Researcher: Which surface does this 84-residue minibinder cover on its target, a ricin B lectin domain-containing protein from Enterobacterales?

Target sequence: MTMKKYILAVFSLLFISHQSYAEPAVTDSFTFKGHKITLTQNQQKCQLEVSSSDQKKLHPLALTAPCYFLRNGDSDPQSYRYPDVNVEAAFIVLGNPVSADEREIWNLSSDIQCGTQGQGLLFDGVRFSVSQKTLNRILICKDKGSDEKNYRFLCN

Starting binder: SDEDTFFAFNVGPAFIIIEMGKIIPSYNGKPIPADDEEIKEFLKENFTLRQVERIYDRVKESFSPGSDAELILAEVIEEMRKAQ

The two are predicted to dock like this:
Amino acid sequence: MTMKKYILAVFSLLFISHQSYAEPAVTDSFTFKGHKITLTQNQQKCQLEVSSSDQKKLHPLALTAPCYFLRNGDSDPQSYRYPDVNVEAAFIVLGNPVSADEREIWNLSSDIQCGTQGQGLLFDGVRFSVSQKTLNRILICKDKGSDEKNYRFLCN
Amino acid sequence: SDEDTFFAFNVGPAFIIIEMGKIIPSYNGKPIPADDEEIKEFLKENFTLRQVERIYDRVKESFSPGSDAELILAEVIEEMRKAQ
């Protein structure tokens, strides 16, 4: 009886990690002065894309999804103009959804989107930028508009 | 100065902004000039007791103790509780 030693050929198994690509979801968009403005989200993060025929620029936001533009019953987002601080148009992006407790206290229906934080999209007549400030203590719903004090606050 | 803005949305066109610890009543997106008694009446007319109590809690979290907003809201809460 002869004992055979088996030589194990070690195959290097290439572990191909499965990478799930979550495409950024478009959640809102509008056109302003020849620019297409697109709001996207991926997981909990929100981003603005501003594109024209020549350029495309991405602006990460300091907001938690879901994010959307604030409107006041119109198809286009509500805006204000502040020439004294070189703002041709100021828009608000809402994020950070209201809690269940706030929905109950304020009698908000389940289908209304309301945010507790906001960030500005600012146009100076040439370029878009996102505001450095955020609105951190708000309760504003998607199609209910806002007082212009909230817009003005973001314009610095 | 940094300003924290707070307003209640669910009573339709009537809401408040709180700026520098002061209540600014607003209607249809426009500030209403109001003294303290007019602010108290606005709050009683446009908000429930539970909503005013929530605004009061938010003010206490956001501003230094003894702000004008805190004092007005405390008075309104007391008056609304007595009226029940």

Modeller: It covers a helix bearing the target's Glu102, Glu104, Ile105 and Trp106, a loop and strand from Arg137 to Cys141, and a stretch including Asp147, Lys149 and Phe153. The binder's second helix meets the first patch, its first strand the middle one, and its other strands Asp147 and Lys149. All structures and outcomes here are computed, not measured. Each step is compared with the parent, the best design so far.

Researcher: How does mutating the binder's isoleucine 55 to phenylalanine and arginine 58 to isoleucine affect it?

Modeller: It probably matches the parent, which stays. Both sit in the second helix. Phe55 rests against the target's Trp106 as isoleucine did, and the binder's Arg54 now touches that ring too, while Ile58 gives up a salt bridge to target Glu102. Either that bridge is dispensable or the new packing offsets its loss.

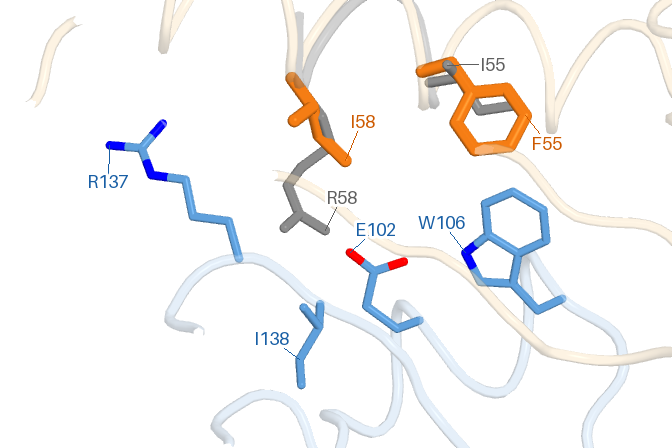
Isoleucine 55 to phenylalanine and arginine 58 to isoleucine, with old side chains gray, new ones orange, and target residues including Glu102 and Trp106 blue. Each close-up shows one of several predicted models, with close polar atoms joined by dashes; the text counts only contacts that most of the models share.

Researcher: Does alanine 8 to tryptophan with asparagine 10 to valine raise, lower or preserve binding?

Modeller: It lowers predicted binding. In the first strand, position 8 trades the target's Trp106 for Leu139, and position 10 only grazes the target before and after. A bulky ring may shift how this strand sits, though either mutation could be responsible.

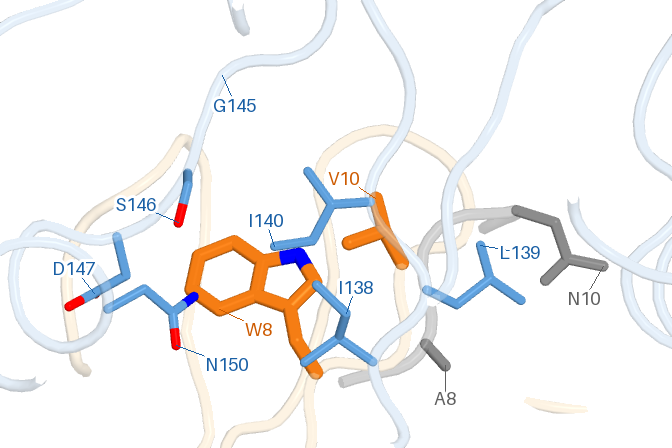
Alanine 8 to tryptophan and asparagine 10 to valine near target Leu139 and Ile140, with the old binder laid onto the new pose.

Researcher: After glutamine 51 to isoleucine and isoleucine 55 to tyrosine, does binding go down?

Modeller: Yes, predicted binding falls sharply. Gln51, in the second helix, hydrogen-bonds to the backbone of target Ile105, which an isoleucine side chain cannot do. Both new residues touch target Trp106, but the binder's Phe47 loses that ring and its Arg50 loses a salt bridge to target Glu104. The pair seems to unsettle the whole patch.

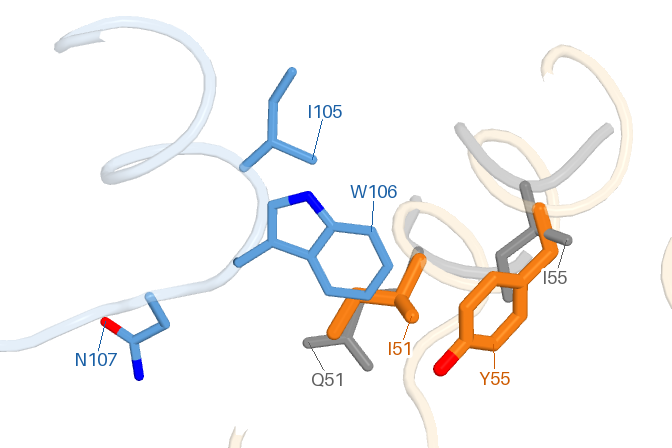
Glutamine 51 to isoleucine and isoleucine 55 to tyrosine, with target Ile105, Trp106 and Asn107.

Researcher: Can I order lysine 30 to arginine without worrying about losing binding?

Modeller: Yes, binding is expected to hold steady. Either side chain in this loop only brushes the target's Asp147, so exchanging one positive charge for another plausibly matters little. The starting design remains the parent.

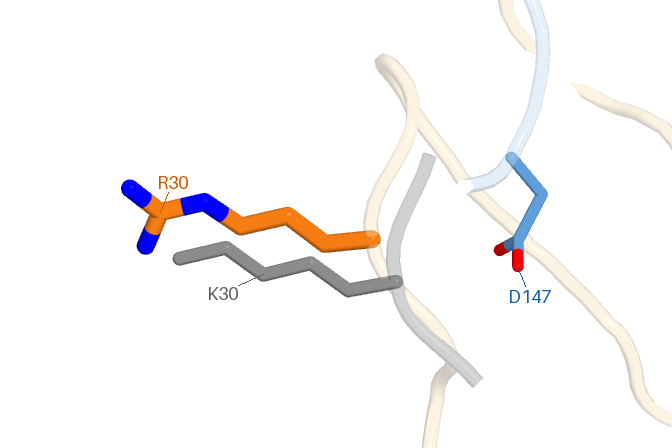
Lysine 30 to arginine, with target Asp147.

Researcher: Is the version with phenylalanine 6 to isoleucine and phenylalanine 15 to histidine a better binder?

Modeller: Yes, it is predicted to be better, and it becomes the parent. Loop residue 6 goes from skimming the target's Arg137 to packing against its Phe153, a good hydrophobic partner for isoleucine. His15, in the second strand, eases away from target Asp147. The binder's Phe7 and Ala8 gain contacts with target Arg137 and Ile138, and its Asn10 pairs backbones with target Leu139. The first strand appears better seated, though neither mutation alone can take the credit.

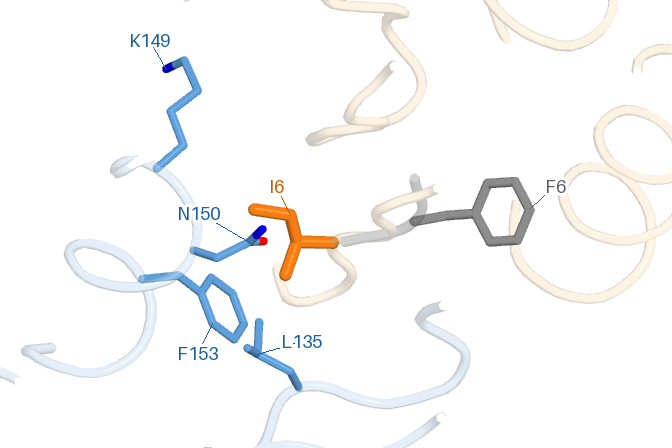
Phenylalanine 6 to isoleucine near target Asn150 and Phe153, with the old binder laid onto the new pose.

Researcher: How does arginine 54 to lysine compare with this parent?

Modeller: It probably underperforms. This helix position still touches the target's Ile105 but loses its packing and salt bridge with Glu102. Since the charge is unchanged, arginine's longer reach and broad, hydrogen-bonding tip likely matter.

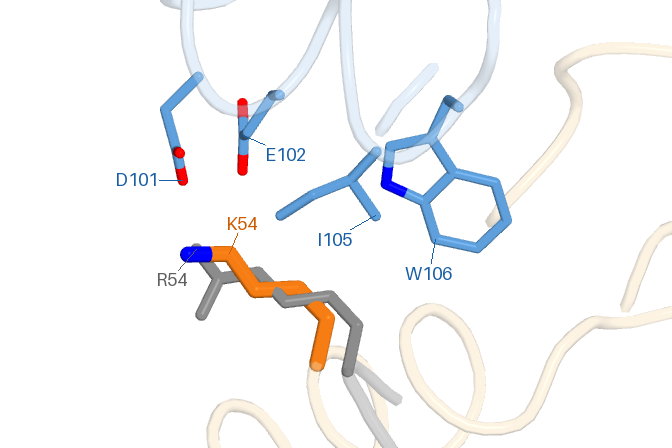
Arginine 54 to lysine, with target Glu102 and Ile105.

Researcher: What do asparagine 10 to leucine and glutamine 51 to leucine do to binding?

Modeller: They lower predicted binding greatly, and the binder can no longer be placed reliably. In the parent, Asn10 and Gln51 hydrogen-bond to the target's backbone at Gly145 and Ile105, respectively. Leucine has no amide for such bonds, which may explain the loss.

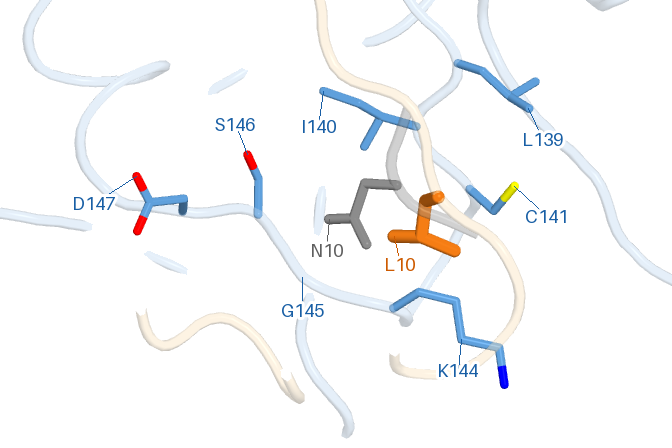
Asparagine 10 to leucine, with target Leu139, Ile140 and Gly145.

Researcher: Does binding drop with serine 26 to alanine and lysine 30 to serine?

Modeller: Yes, it is predicted to drop. Alanine removes the third-strand hydroxyl that bonds to target Asp147, and the binder's Ile17 loses contact with target Lys149. Position 30 stays peripheral. Leaving the aspartate without that hydrogen bond is a plausible cause, although the mutations are not separated.

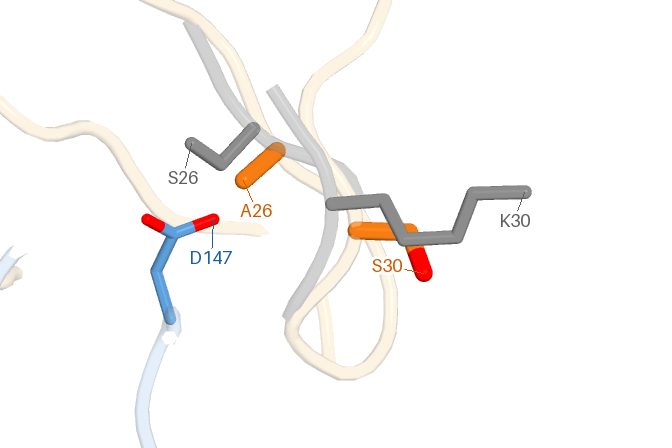
Serine 26 to alanine and lysine 30 to serine, with target Asp147.

Researcher: Could I safely order isoleucine 17 to methionine with glutamate 19 to glutamine?

Modeller: No, binding is expected to fall. In the second strand, Met17 keeps the target's Lys149 but leaves Asp147, and neutral Gln19 loses the salt bridge to that lysine. The binder's Phe9 gains contact with target Leu139, apparently too little to compensate.

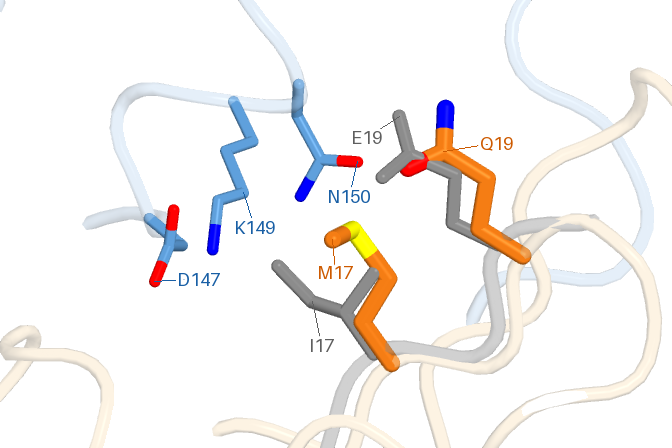
Isoleucine 17 to methionine and glutamate 19 to glutamine, with target Asp147 and Lys149.

Researcher: Does asparagine 10 to histidine with glutamine 51 to leucine make a better binder?

Modeller: No, it is predicted to be far poorer, with no dependable bound arrangement. Keeping position 10 polar does not rescue a design carrying Leu51. That casts suspicion on the loss of glutamine's bond to target Ile105, though histidine may also fit badly beside target Ile140 and Gly145.

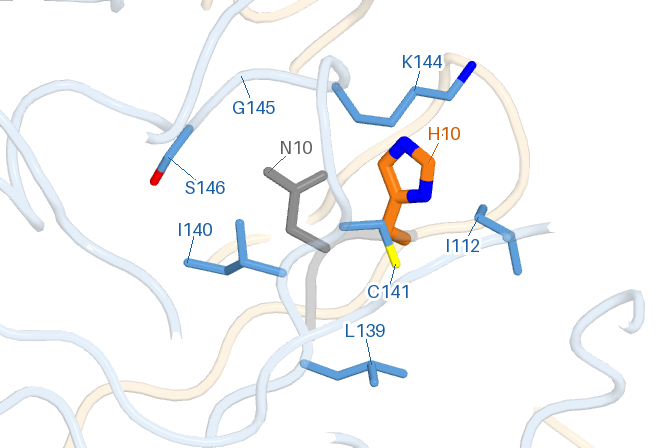
Asparagine 10 to histidine, with target Leu139, Ile140 and Gly145.

Researcher: How do alanine 8 to arginine and proline 31 to threonine fare?

Modeller: They probably underperform the parent by a wide margin. Arg8 keeps the backbone bond to target Leu139 but loses alanine's packing against Ile138 and Ile140, hydrophobic neighbours that seem ill suited to a long, charged side chain. Loop residue 31 also moves from the target's Asp147 to Lys149.

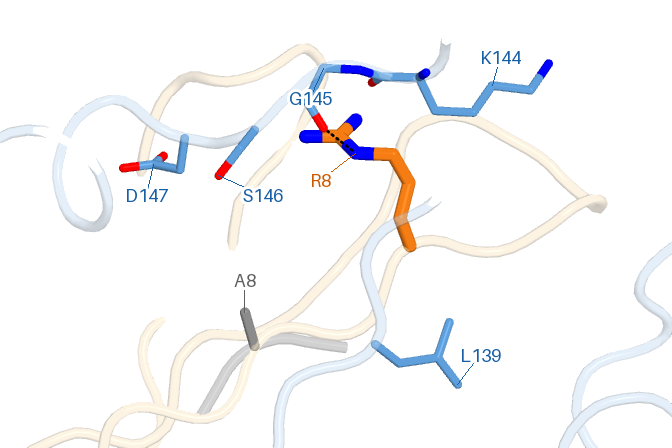
Alanine 8 to arginine near target Leu139 and Gly145, with the old binder laid onto the new pose.

Researcher: Is binding raised, lowered or preserved by histidine 15 to lysine with arginine 54 to lysine?

Modeller: It is lowered steeply in the prediction. Lys15 gains a hydrogen bond to the backbone of target Lys144, but Lys54 again makes no salt bridge with target Glu102. The binder's Ala8 also loses target Ile140, and its Ser26 loses target Asp147, suggesting damage beyond position 54.

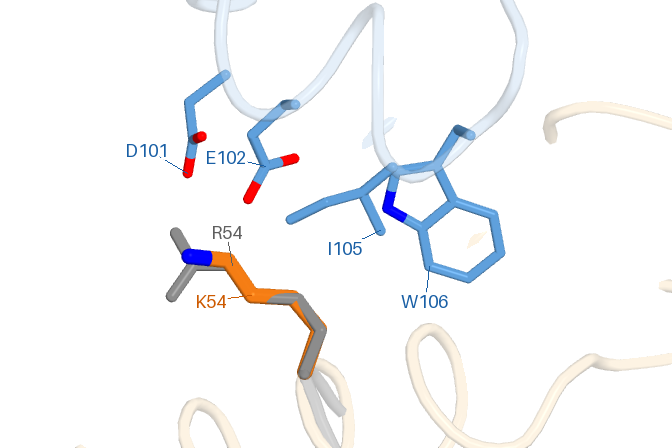
Arginine 54 to lysine, with target Glu102, Ile105 and Trp106.

Researcher: Does arginine 50 to tryptophan weaken binding?

Modeller: Yes, predicted binding falls a long way, and no trustworthy pose emerges. In the parent's second helix, Arg50 pairs with the target's Glu104 and lies against Ile105. Tryptophan removes the charge and adds a rigid ring, either of which could be the trouble.

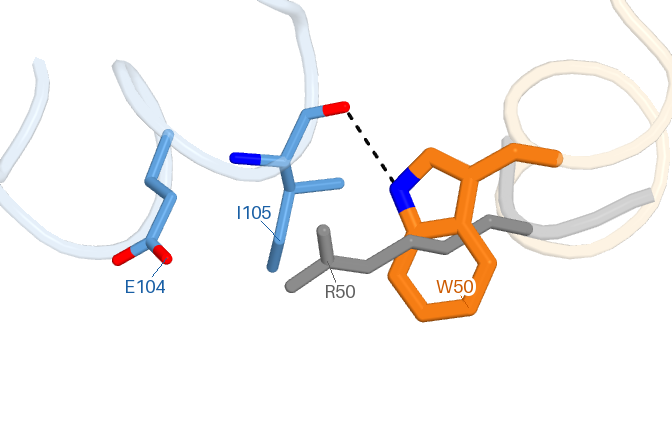
Arginine 50 to tryptophan, with target Glu104 and Ile105.

Researcher: Can I order isoleucine 17 to threonine without losing binding?

Modeller: Yes, binding is expected to improve, and this becomes the parent. Isoleucine merely leans on the target's charged Asp147 and Lys149, whereas threonine, similarly branched, hydrogen-bonds to the aspartate as the binder's Ser26 lets go of it. The binder's Ile6 gains target Lys149 and Asn150, and its Asn10 adds a backbone bond to target Cys141. Serving the aspartate from position 17 may allow a closer fit.

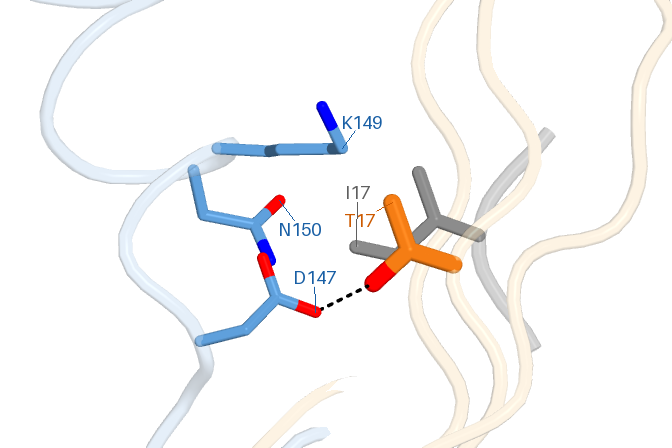
Isoleucine 17 to threonine, with target Asp147, Lys149 and Asn150.

Researcher: Is glutamate 3 to tryptophan with glycine 29 to histidine better than that parent?

Modeller: No, it is a poorer binder as modelled. Position 3 has no lasting contact either way. In its loop, His29 goes beyond glycine's glancing contacts, bonding to the target's Asn72 and Lys144 backbone. However, the binder's Ile6 swaps target Lys149 and Asn150 for Leu135, and its Asn10 loses target Cys141. The loop's gains may come at the first strand's expense.

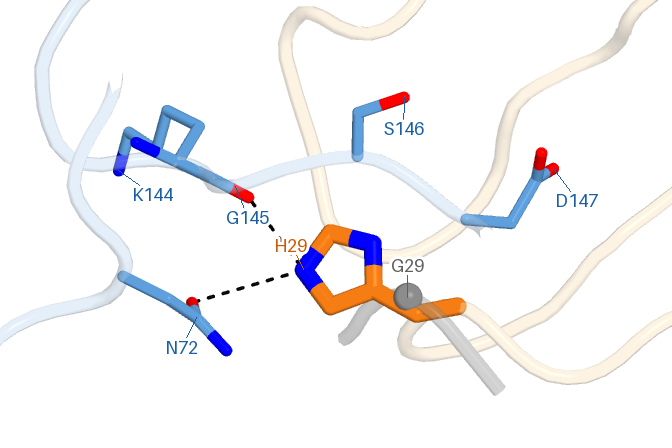
Glycine 29 to histidine, with target Asn72 and Lys144 through Asp147.

Researcher: What is the effect of isoleucine 6 to threonine and arginine 54 to asparagine?

Modeller: The design probably falls far short of the parent. Thr6 only skims the target's Phe153 and Asn150. Asn54 hydrogen-bonds to target Glu102 and Trp106 but cannot form a salt bridge, and the binder's His15 and Thr17 lose their hydrogen bonds. Reduced hydrophobic packing and the missing charge may both contribute.

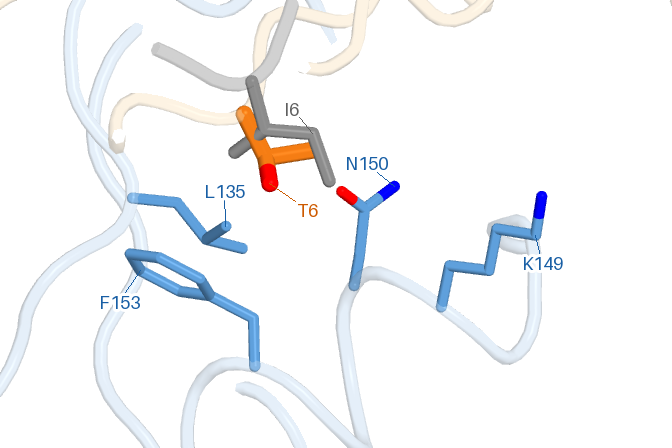
Isoleucine 6 to threonine, with target Leu135, Asn150 and Phe153.

Researcher: Do isoleucine 6 to alanine and phenylalanine 47 to aspartate raise, lower or preserve binding?

Modeller: They lower predicted binding severely, leaving the binder's placement uncertain. Alanine is presumably too short to cover target Phe153, while aspartate puts a charge in the loop where a ring lay against target Trp106.

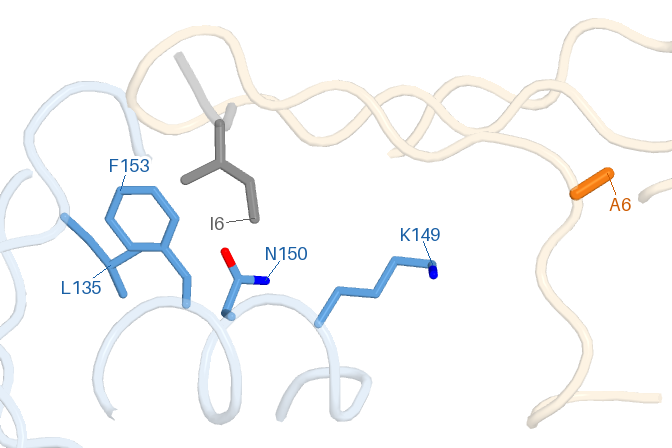
Isoleucine 6 to alanine near target Lys149 and Phe153, with the variant laid onto the earlier design's pose.

Researcher: After phenylalanine 7 to leucine and phenylalanine 47 to tyrosine, does binding go down?

Modeller: No, predicted binding goes up instead, and both mutations are carried forward. Leu7, in the first strand, still lies against the target's Arg137, and Tyr47 keeps an aromatic ring on target Trp106. The binder's Ala8 actually loses a backbone bond to that arginine, so the contacts do not explain the gain.

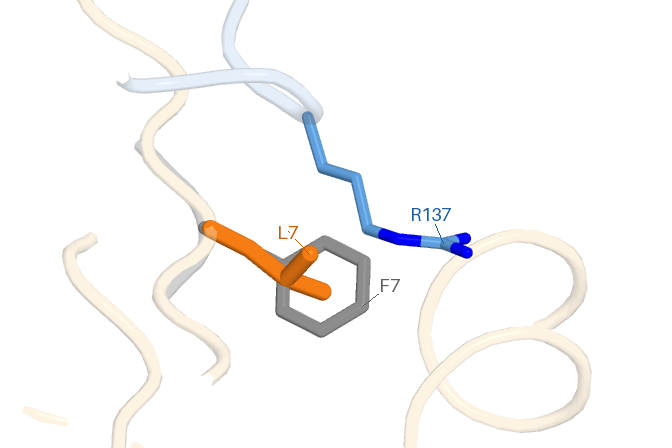
Phenylalanine 7 to leucine, with target Arg137.

Researcher: Could I order asparagine 10 to tyrosine with glycine 12 to tryptophan and keep the binding?

Modeller: No, binding is expected to drop. Tyr10 keeps the backbone bond to target Leu139 and finds hydrogen bonds to Asp147 and Asn150, but gives up those to Cys141 and Gly145. Loop residue 12 still hardly reaches target Lys144, and the binder's Val11 loses target Leu108 and Leu139. The larger residues may pry this segment away.

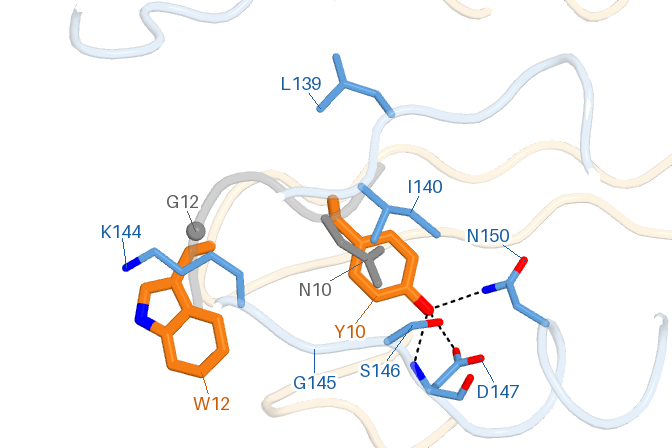
Asparagine 10 to tyrosine and glycine 12 to tryptophan, with target Leu139, Lys144, Asp147 and Asn150.

Researcher: Which design ranks best overall?

Modeller: The one carrying Ile6, Leu7, His15, Thr17 and Tyr47. It is predicted to bind far better than the start, with a confidently modelled interface.

Its sequence: SDEDTILAFNVGPAHITIEMGKIIPSYNGKPIPADDEEIKEFLKENYTLRQVERIYDRVKESFSPGSDAELILAEVIEEMRKAQ

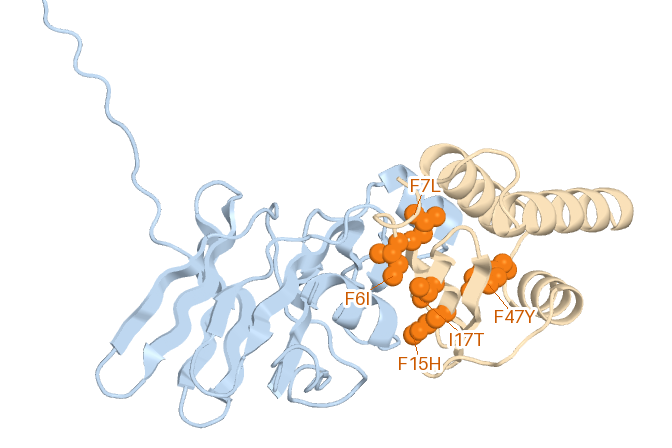
The whole final complex, with the target pale blue, the binder pale orange, and side chains that differ from the start as orange spheres.

Researcher: So what does this target want from a binder?

Modeller: Along the target's strand, the predictions favor backbone pairing, with a small Ala8 and the amide of Asn10, flanked by hydrophobic Ile6 on target Phe153 and Val11 on target Leu139. Around the target's Trp106 and Ile105, they favor an aromatic residue at binder position 47, a hydrophobic one at 55, and hydrogen-bonding Gln51. The target's charges suit polar partners from the binder: Arg54 for Glu102, Thr17 for Asp147 and Glu19 for Lys149.

Single mutations give the firmest advice: choose threonine over isoleucine at 17, and avoid lysine at 54 and tryptophan at 50. Paired mutations suggest avoiding bulk at 8, replacements for Asn10, hydrophobic residues at 51, small ones at 6 and a negative charge at 47. Extra hydrogen bonds do not appear to pay when they displace the contacts that hold the two strands together.